# Nanobody substitutions against an OB-fold protein

The target is an OB-fold domain-containing protein from Actinomycetota.

Target sequence: MWFTVEDDLTYLVGSRCADCGAYFFPPVAGGCRNPRCDGQDLQETRLSRRGTVWSYTNACYPPPAPFVAAEPYVPVTLAAVALAEEGLVVLGQVKDLTVDDLEVGMELELTSGPLADGPLVWMWGAAS

Starting nanobody, numbered sequentially: EVQLVESGGGLVQAGGSLRLSCVASGITIGDDSLAWYRQPPGNERDWVATIIGEIISYADSVKGRFTVSRDNAKNTLYLQMNSLEPEDTATYYCWDHNHYIWGQGTLVTVSS

Predicted structure:
Amino acid sequence: MWFTVEDDLTYLVGSRCADCGAYFFPPVAGGCRNPRCDGQDLQETRLSRRGTVWSYTNACYPPPAPFVAAEPYVPVTLAAVALAEEGLVVLGQVKDLTVDDLEVGMELELTSGPLADGPLVWMWGAAS
Amino acid sequence: EVQLVESGGGLVQAGGSLRLSCVASGITIGDDSLAWYRQPPGNERDWVATIIGEIISYADSVKGRFTVSRDNAKNTLYLQMNSLEPEDTATYYCWDHNHYIWGQGTLVTVSS
């Protein structure tokens, strides 16, 4: 599972190498993915909850995993969001905002909700 | 052989300014996700600032005082530090998230 919800706050779960400090999302099993590092200690870590919109679009087709698409599929707004402390860009669907509401440099915050009548999923939402 | 080399550290009075450079060799930093971290004496490494494409973010403790810039022609990341405070004393490291490489660090000492 690539996210948790605690006290109504949603967190992405990634990996951080204890030796070189690199962050990875989705989480990495086994050894460090840095080709210059022999590290074996990949620590599970919660990633930053807020980030900055790097790019966004409508997805006419379901995005690949870890995205969980509704059935039947309805096009969704996606945002690639930069997590500054981790140096990562994380693609996800956007809750309750459309491409007309989004702009590069805008702050978004992690949230979660049910996908249609299905499982709880993580999403990008308006920053509070 | 890939390297990041920081320079520009030194001793400065509180309220002063320094400009740090991080020169890359063996890679082109281009649009890489680049960051500055600092490690105060006896403490863990803290995030300072990150540049990803056109997005620049700063830790709250340095906002308004520090500025990150990138000069791709010189393959160099910069940190302009103004209004320095004793709490800014640390070894400063640059980091390239795309190539997973740290610099060796440059020491900044801010005296009161």

All structures and binding outcomes here are computed rather than measured.

## S33N, H97D and Y100I

Binder S33 grazes target G87, H97 hydrogen-bonds to the target backbone at E86 and G87, and Y100 lies against target A22, F24, N34 and P35. Is binding preserved in the S33N/H97D/Y100I variant?

Prediction: No, it is greatly reduced, and no reliable pose emerges. Aspartate near target E86 may be repelled, but the three effects cannot be separated.

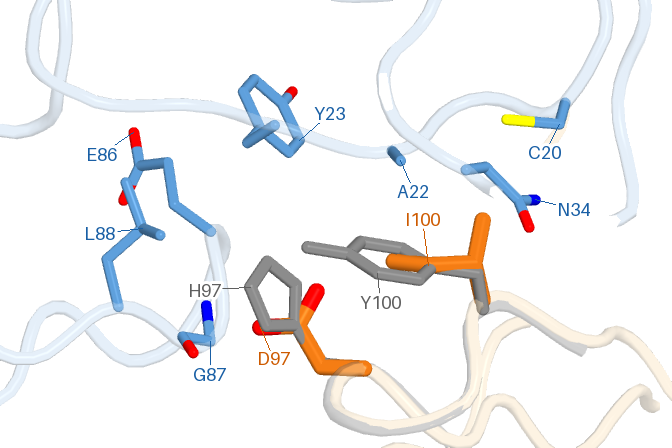
Y100I and H97D on the earlier pose, with old side chains gray, new ones orange and target residues, including A22 and E86, blue. Here and below, any dashes link polar atoms that lie close in one sampled model; some don't hold up in repeat predictions, and the text doesn't count them.

## T28S

Binder T28, in CDR1, makes no lasting target contact. How would T28S change engagement?

Prediction: It leaves engagement about unchanged. Serine also stays clear of the target, so the starting design is kept.

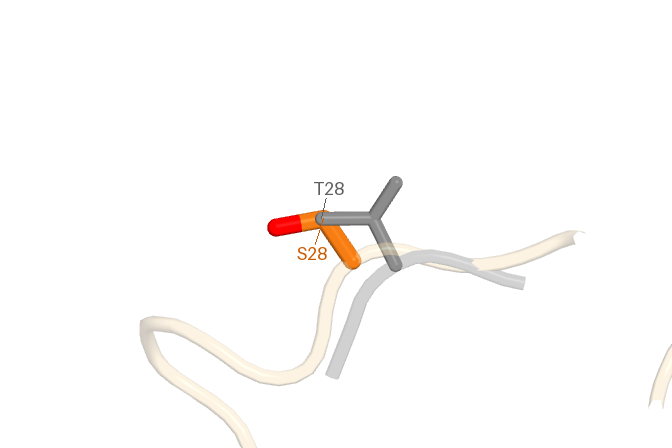
T28S, with no target residue nearby.

## T50R, S57N and Y100F

Binder T50 hydrogen-bonds to target A84's backbone, S57 brushes target T52 and A84, and Y100 covers the patch around target F24. How would affinity compare with T50R, S57N and Y100F?

Prediction: Affinity is far lower, with no dependable pose. Arginine may be too bulky for threonine's place, though it is not tested alone.

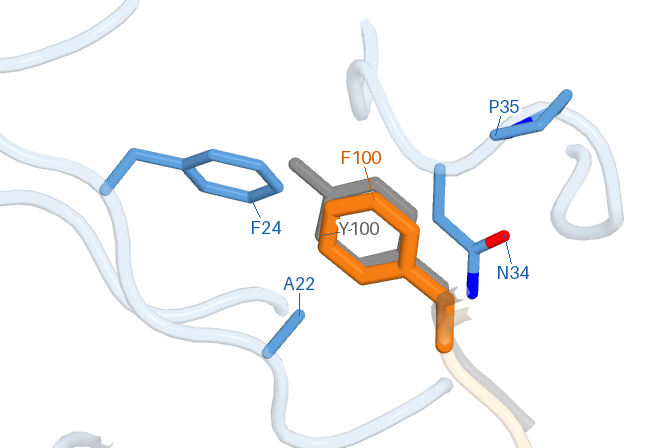
Y100F beside target A22, F24, N34 and P35.

## S57D

Binder S57, in CDR2, only skims target T52 and A84. Can S57D be regarded as beneficial?

Prediction: No, it is inconsequential and is not kept. Aspartate rests against target A84, a contact that apparently adds little.

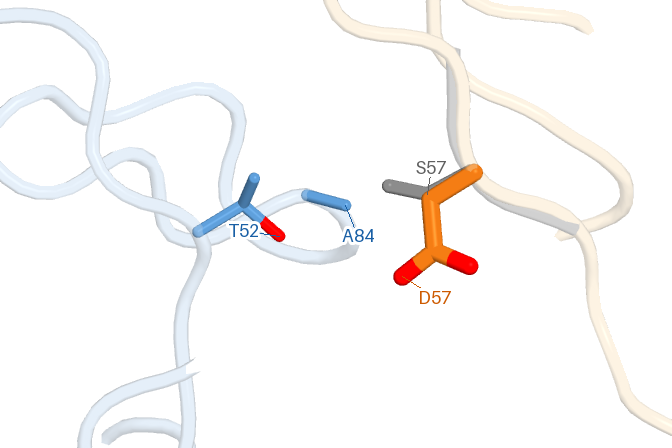
S57D beside target T52 and A84.

## S33N and S57N

Binder S33 just reaches target G87, as S57 does target T52 and A84. Is binding preserved with S33N and S57N?

Prediction: It is preserved and improved, making this the best design so far. N33 hydrogen-bonds to target G87's backbone, while N57 bonds to target T52 and leans on A84. Binder I52 also gains contact with target A82. The longer amide side chains probably span gaps that serine cannot, though either could supply the gain.

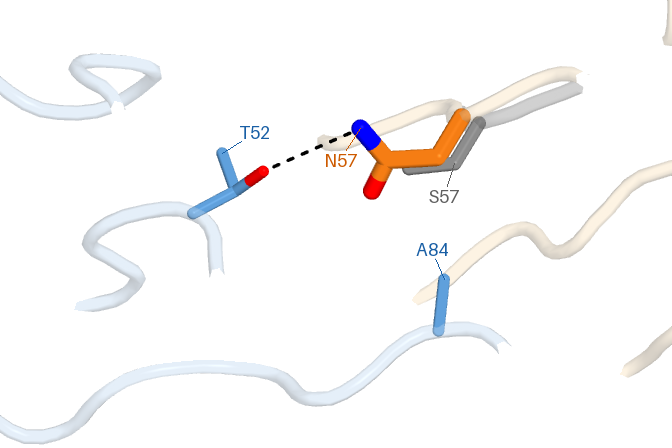
S57N beside target T52 and A84.

## I52L, N57S and Y100R

Binder I52 touches target A82 and G87, N57 bonds to target T52, and Y100 covers the target's F24 patch. How would I52L, N57S and Y100R change engagement?

Prediction: They weaken it relative to the best design so far. L52 shifts to target W54, S57 lacks the hydrogen bond, and R100 loses target P35 while gaining a backbone bond to N34. Any of these losses could contribute.

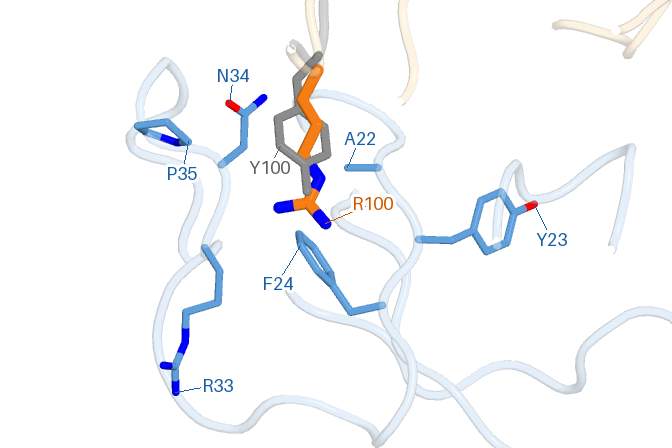
Y100R beside target A22, F24, N34 and P35.

## I52F, W95F and H97S

Binder I52 contacts target A82 and G87, W95 rests on target A22, and H97 bonds to target E86's backbone. Imagine a variant with I52F, W95F and H97S: how would its affinity compare?

Prediction: It is much lower, and the binder cannot be placed reliably. F52 may crowd the interface, or S97 may be too short to replace histidine.

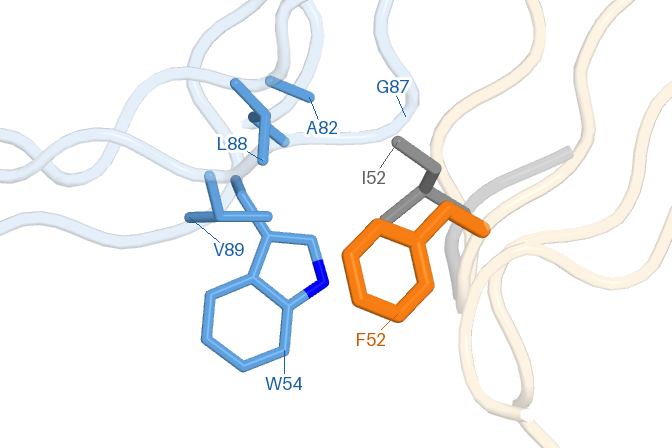
I52F on the earlier pose, near target W54, A82 and G87.

## T50P

Binder T50 sits against target A84 and hydrogen-bonds to its backbone. Is T50P beneficial?

Prediction: No, it is strongly detrimental, leaving no credible pose. Proline cannot donate a hydrogen bond and may also distort the binder's backbone.

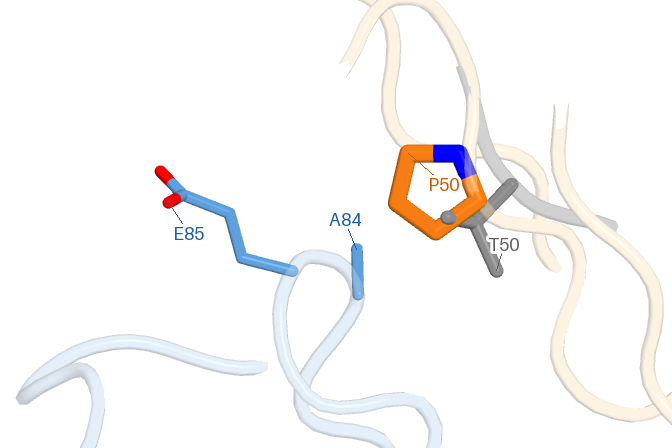
T50P on the earlier pose, near target A84 and E85.

## T50S, I55L and I101Y

Binder T50 bonds to target A84, I55 touches target T52 and V104, and I101 lies against target R36. Is binding preserved with T50S, I55L and I101Y?

Prediction: It is improved, and all three join N33 and N57 in the best design so far. S50 keeps the backbone bond, L55 trades target V104 for W54, and Y101 adds a hydrogen bond to target R36 while still packing against it. Together these seem to outweigh the loss of N57's bond to target T52.

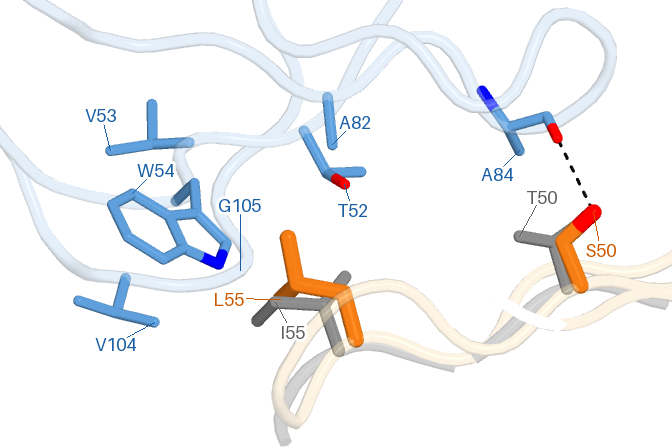
I55L and T50S near target T52, W54, A84 and V104.

## S50G, N57V and Y101S

Binder S50 bonds to target A84, N57 touches the same residue, and Y101 engages target R36. What would S50G, N57V and Y101S do to engagement?

Prediction: They weaken it. V57 still touches target A84 and binder V2 now meets R36, but G50 and S101 hold no steady contacts. Losing the hydroxyl at 50 and the ring at 101 is the likely cost.

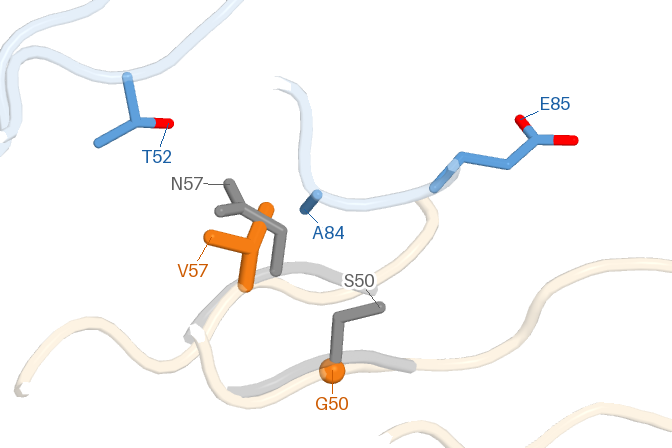
N57V and S50G near target T52, A84 and E85.

## L55P, H99Q and Y101L

Binder L55 rests on target T52 and W54, while H99's backbone and Y101 both bond to target R36. How would affinity compare after L55P, H99Q and Y101L?

Prediction: Affinity is lower. Q99 retains the backbone bond, but P55 exchanges target W54 for G105, and L101 touches target R36 without bonding. Those two changes plausibly explain the decline.

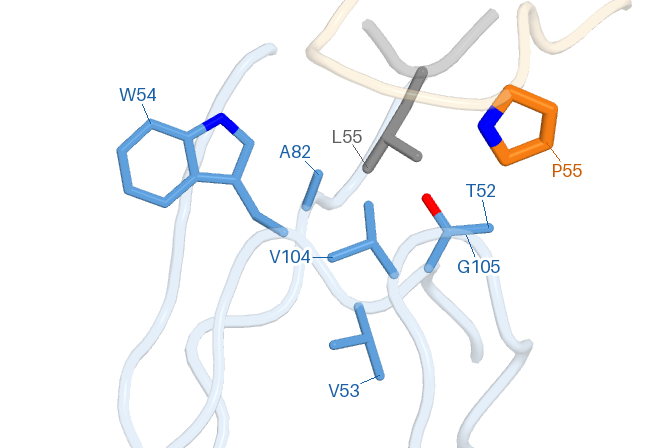
L55P near target T52, W54 and G105.

## Y100Q and Y101F

Binder Y100 spans target A22, F24, N34 and P35, and Y101 bonds to target R36. Can Y100Q with Y101F be considered beneficial?

Prediction: No, the pair is highly detrimental and yields no trustworthy pose. Glutamine gives up an aromatic face and phenylalanine a hydroxyl, and either loss may matter.

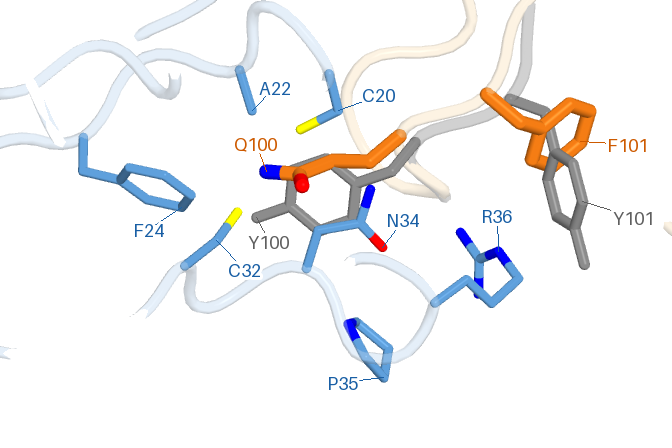
Y100Q and Y101F on the earlier pose, near target F24, P35 and R36.

## L55K and Y101D

Binder L55 contacts target T52 and W54, and Y101 lies along target R36. Does binding survive L55K and Y101D?

Prediction: No, it falls sharply, with no reliable pose. Aspartate could in principle pair with arginine, but both sites may depend on packing that these charged side chains supply poorly.

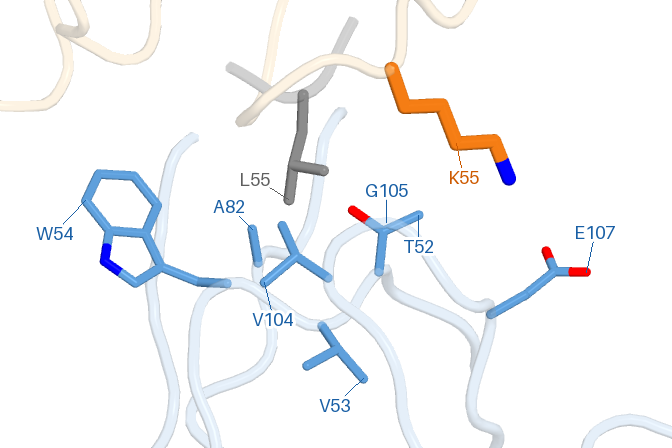
L55K near target T52, W54 and E107.

## N57G, H97Q and Y101K

Binder N57 touches target A84, H97 bonds to target E86's backbone, and Y101 bonds to target R36. How would N57G, H97Q and Y101K alter engagement?

Prediction: They weaken it severely, and the pose becomes uncertain. Lysine may repel target R36, compounding any contacts lost at 57 and 97.

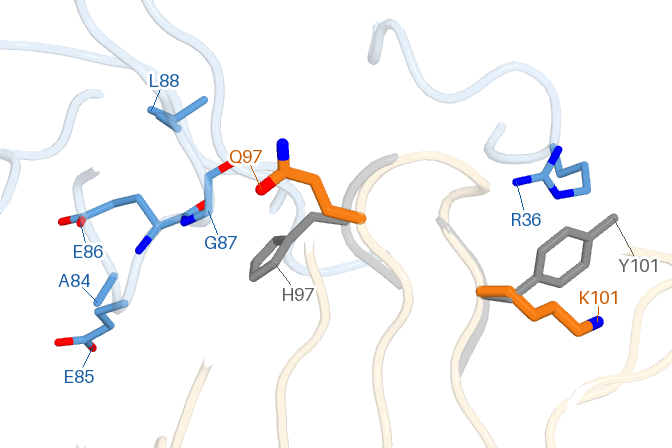
H97Q and Y101K on the earlier pose, near target R36, E86 and G87.

## H97Y

Binder H97 bonds to target E86's backbone and lies against G87. If H97Y is the only difference from the best design so far, how would affinity compare?

Prediction: It is lower. Y97 bonds instead to the target backbone at A84 and E85, and contacts E86 and G87. These contacts do not explain the drop.

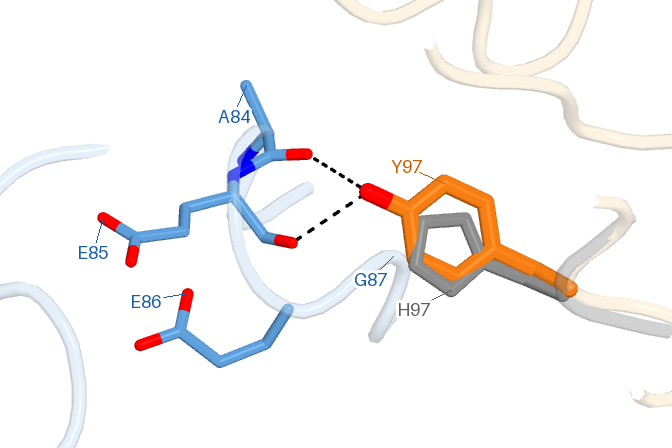
H97Y beside target A84, E85, E86 and G87.

## W95Y

Binder W95, in CDR3, rests against target A22. Is W95Y beneficial for engagement?

Prediction: Yes, it is beneficial and is kept. Y95 only grazes target A22, but binder N57 regains its bond to target T52, and binder I52 moves from target A82 and G87 to W54. S50 loses its packing against target A84 yet keeps the hydrogen bond. The smaller ring may let CDR2 settle more favorably.

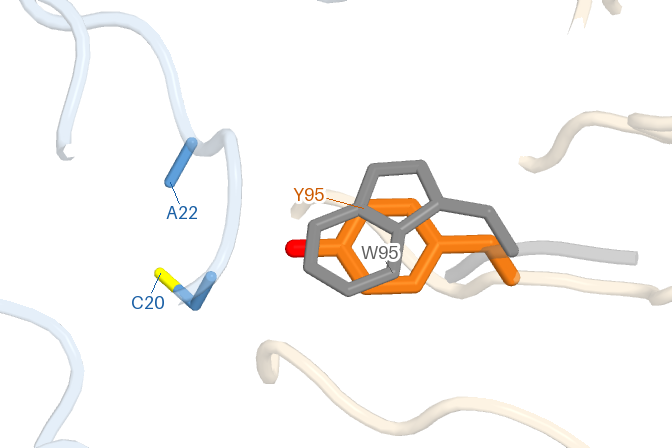
W95Y near target C20 and A22.

## What does this target want from a binder?

The overall best design carries S33N, T50S, I55L, S57N, W95Y and I101Y: EVQLVESGGGLVQAGGSLRLSCVASGITIGDDNLAWYRQPPGNERDWVASIIGELINYADSVKGRFTVSRDNAKNTLYLQMNSLEPEDTATYYCYDHNHYYWGQGTLVTVSS

It is predicted to bind far better than the starting nanobody, with moderate confidence in the modelled interface.

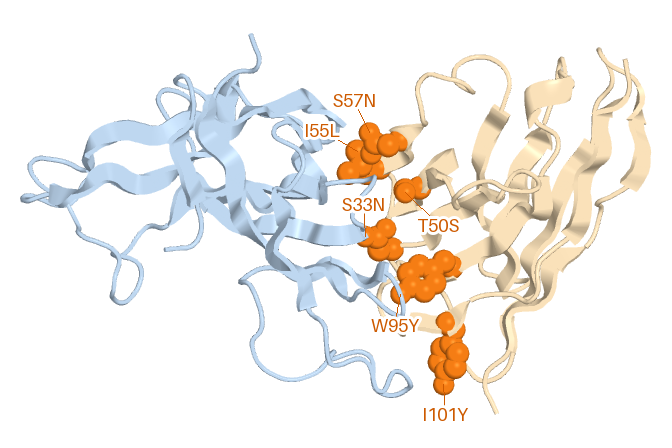
The final complex, with the target pale blue, the binder pale orange and substituted side chains as orange spheres.

The predictions favor hydrogen bonds to the target backbone from A84 to G87, supplied by a small hydroxyl side chain at binder position 50, asparagine at 33 and framework Y37. Binder W47 and H97 pack along the same stretch. Nearby, aliphatic side chains at binder 52 and 55 meet target W54, and asparagine at 57 reaches target T52.

In CDR3, they favor tyrosine at 100 over the target's F24 patch, at 101 against target R36, and at 95 in place of tryptophan.

They disfavor proline at binder 50 and tyrosine at 97, each tested alone. Other replacements of H97 or Y100, and charged side chains at 50, 55 or 101, also look best avoided, although that evidence comes only from combined substitutions.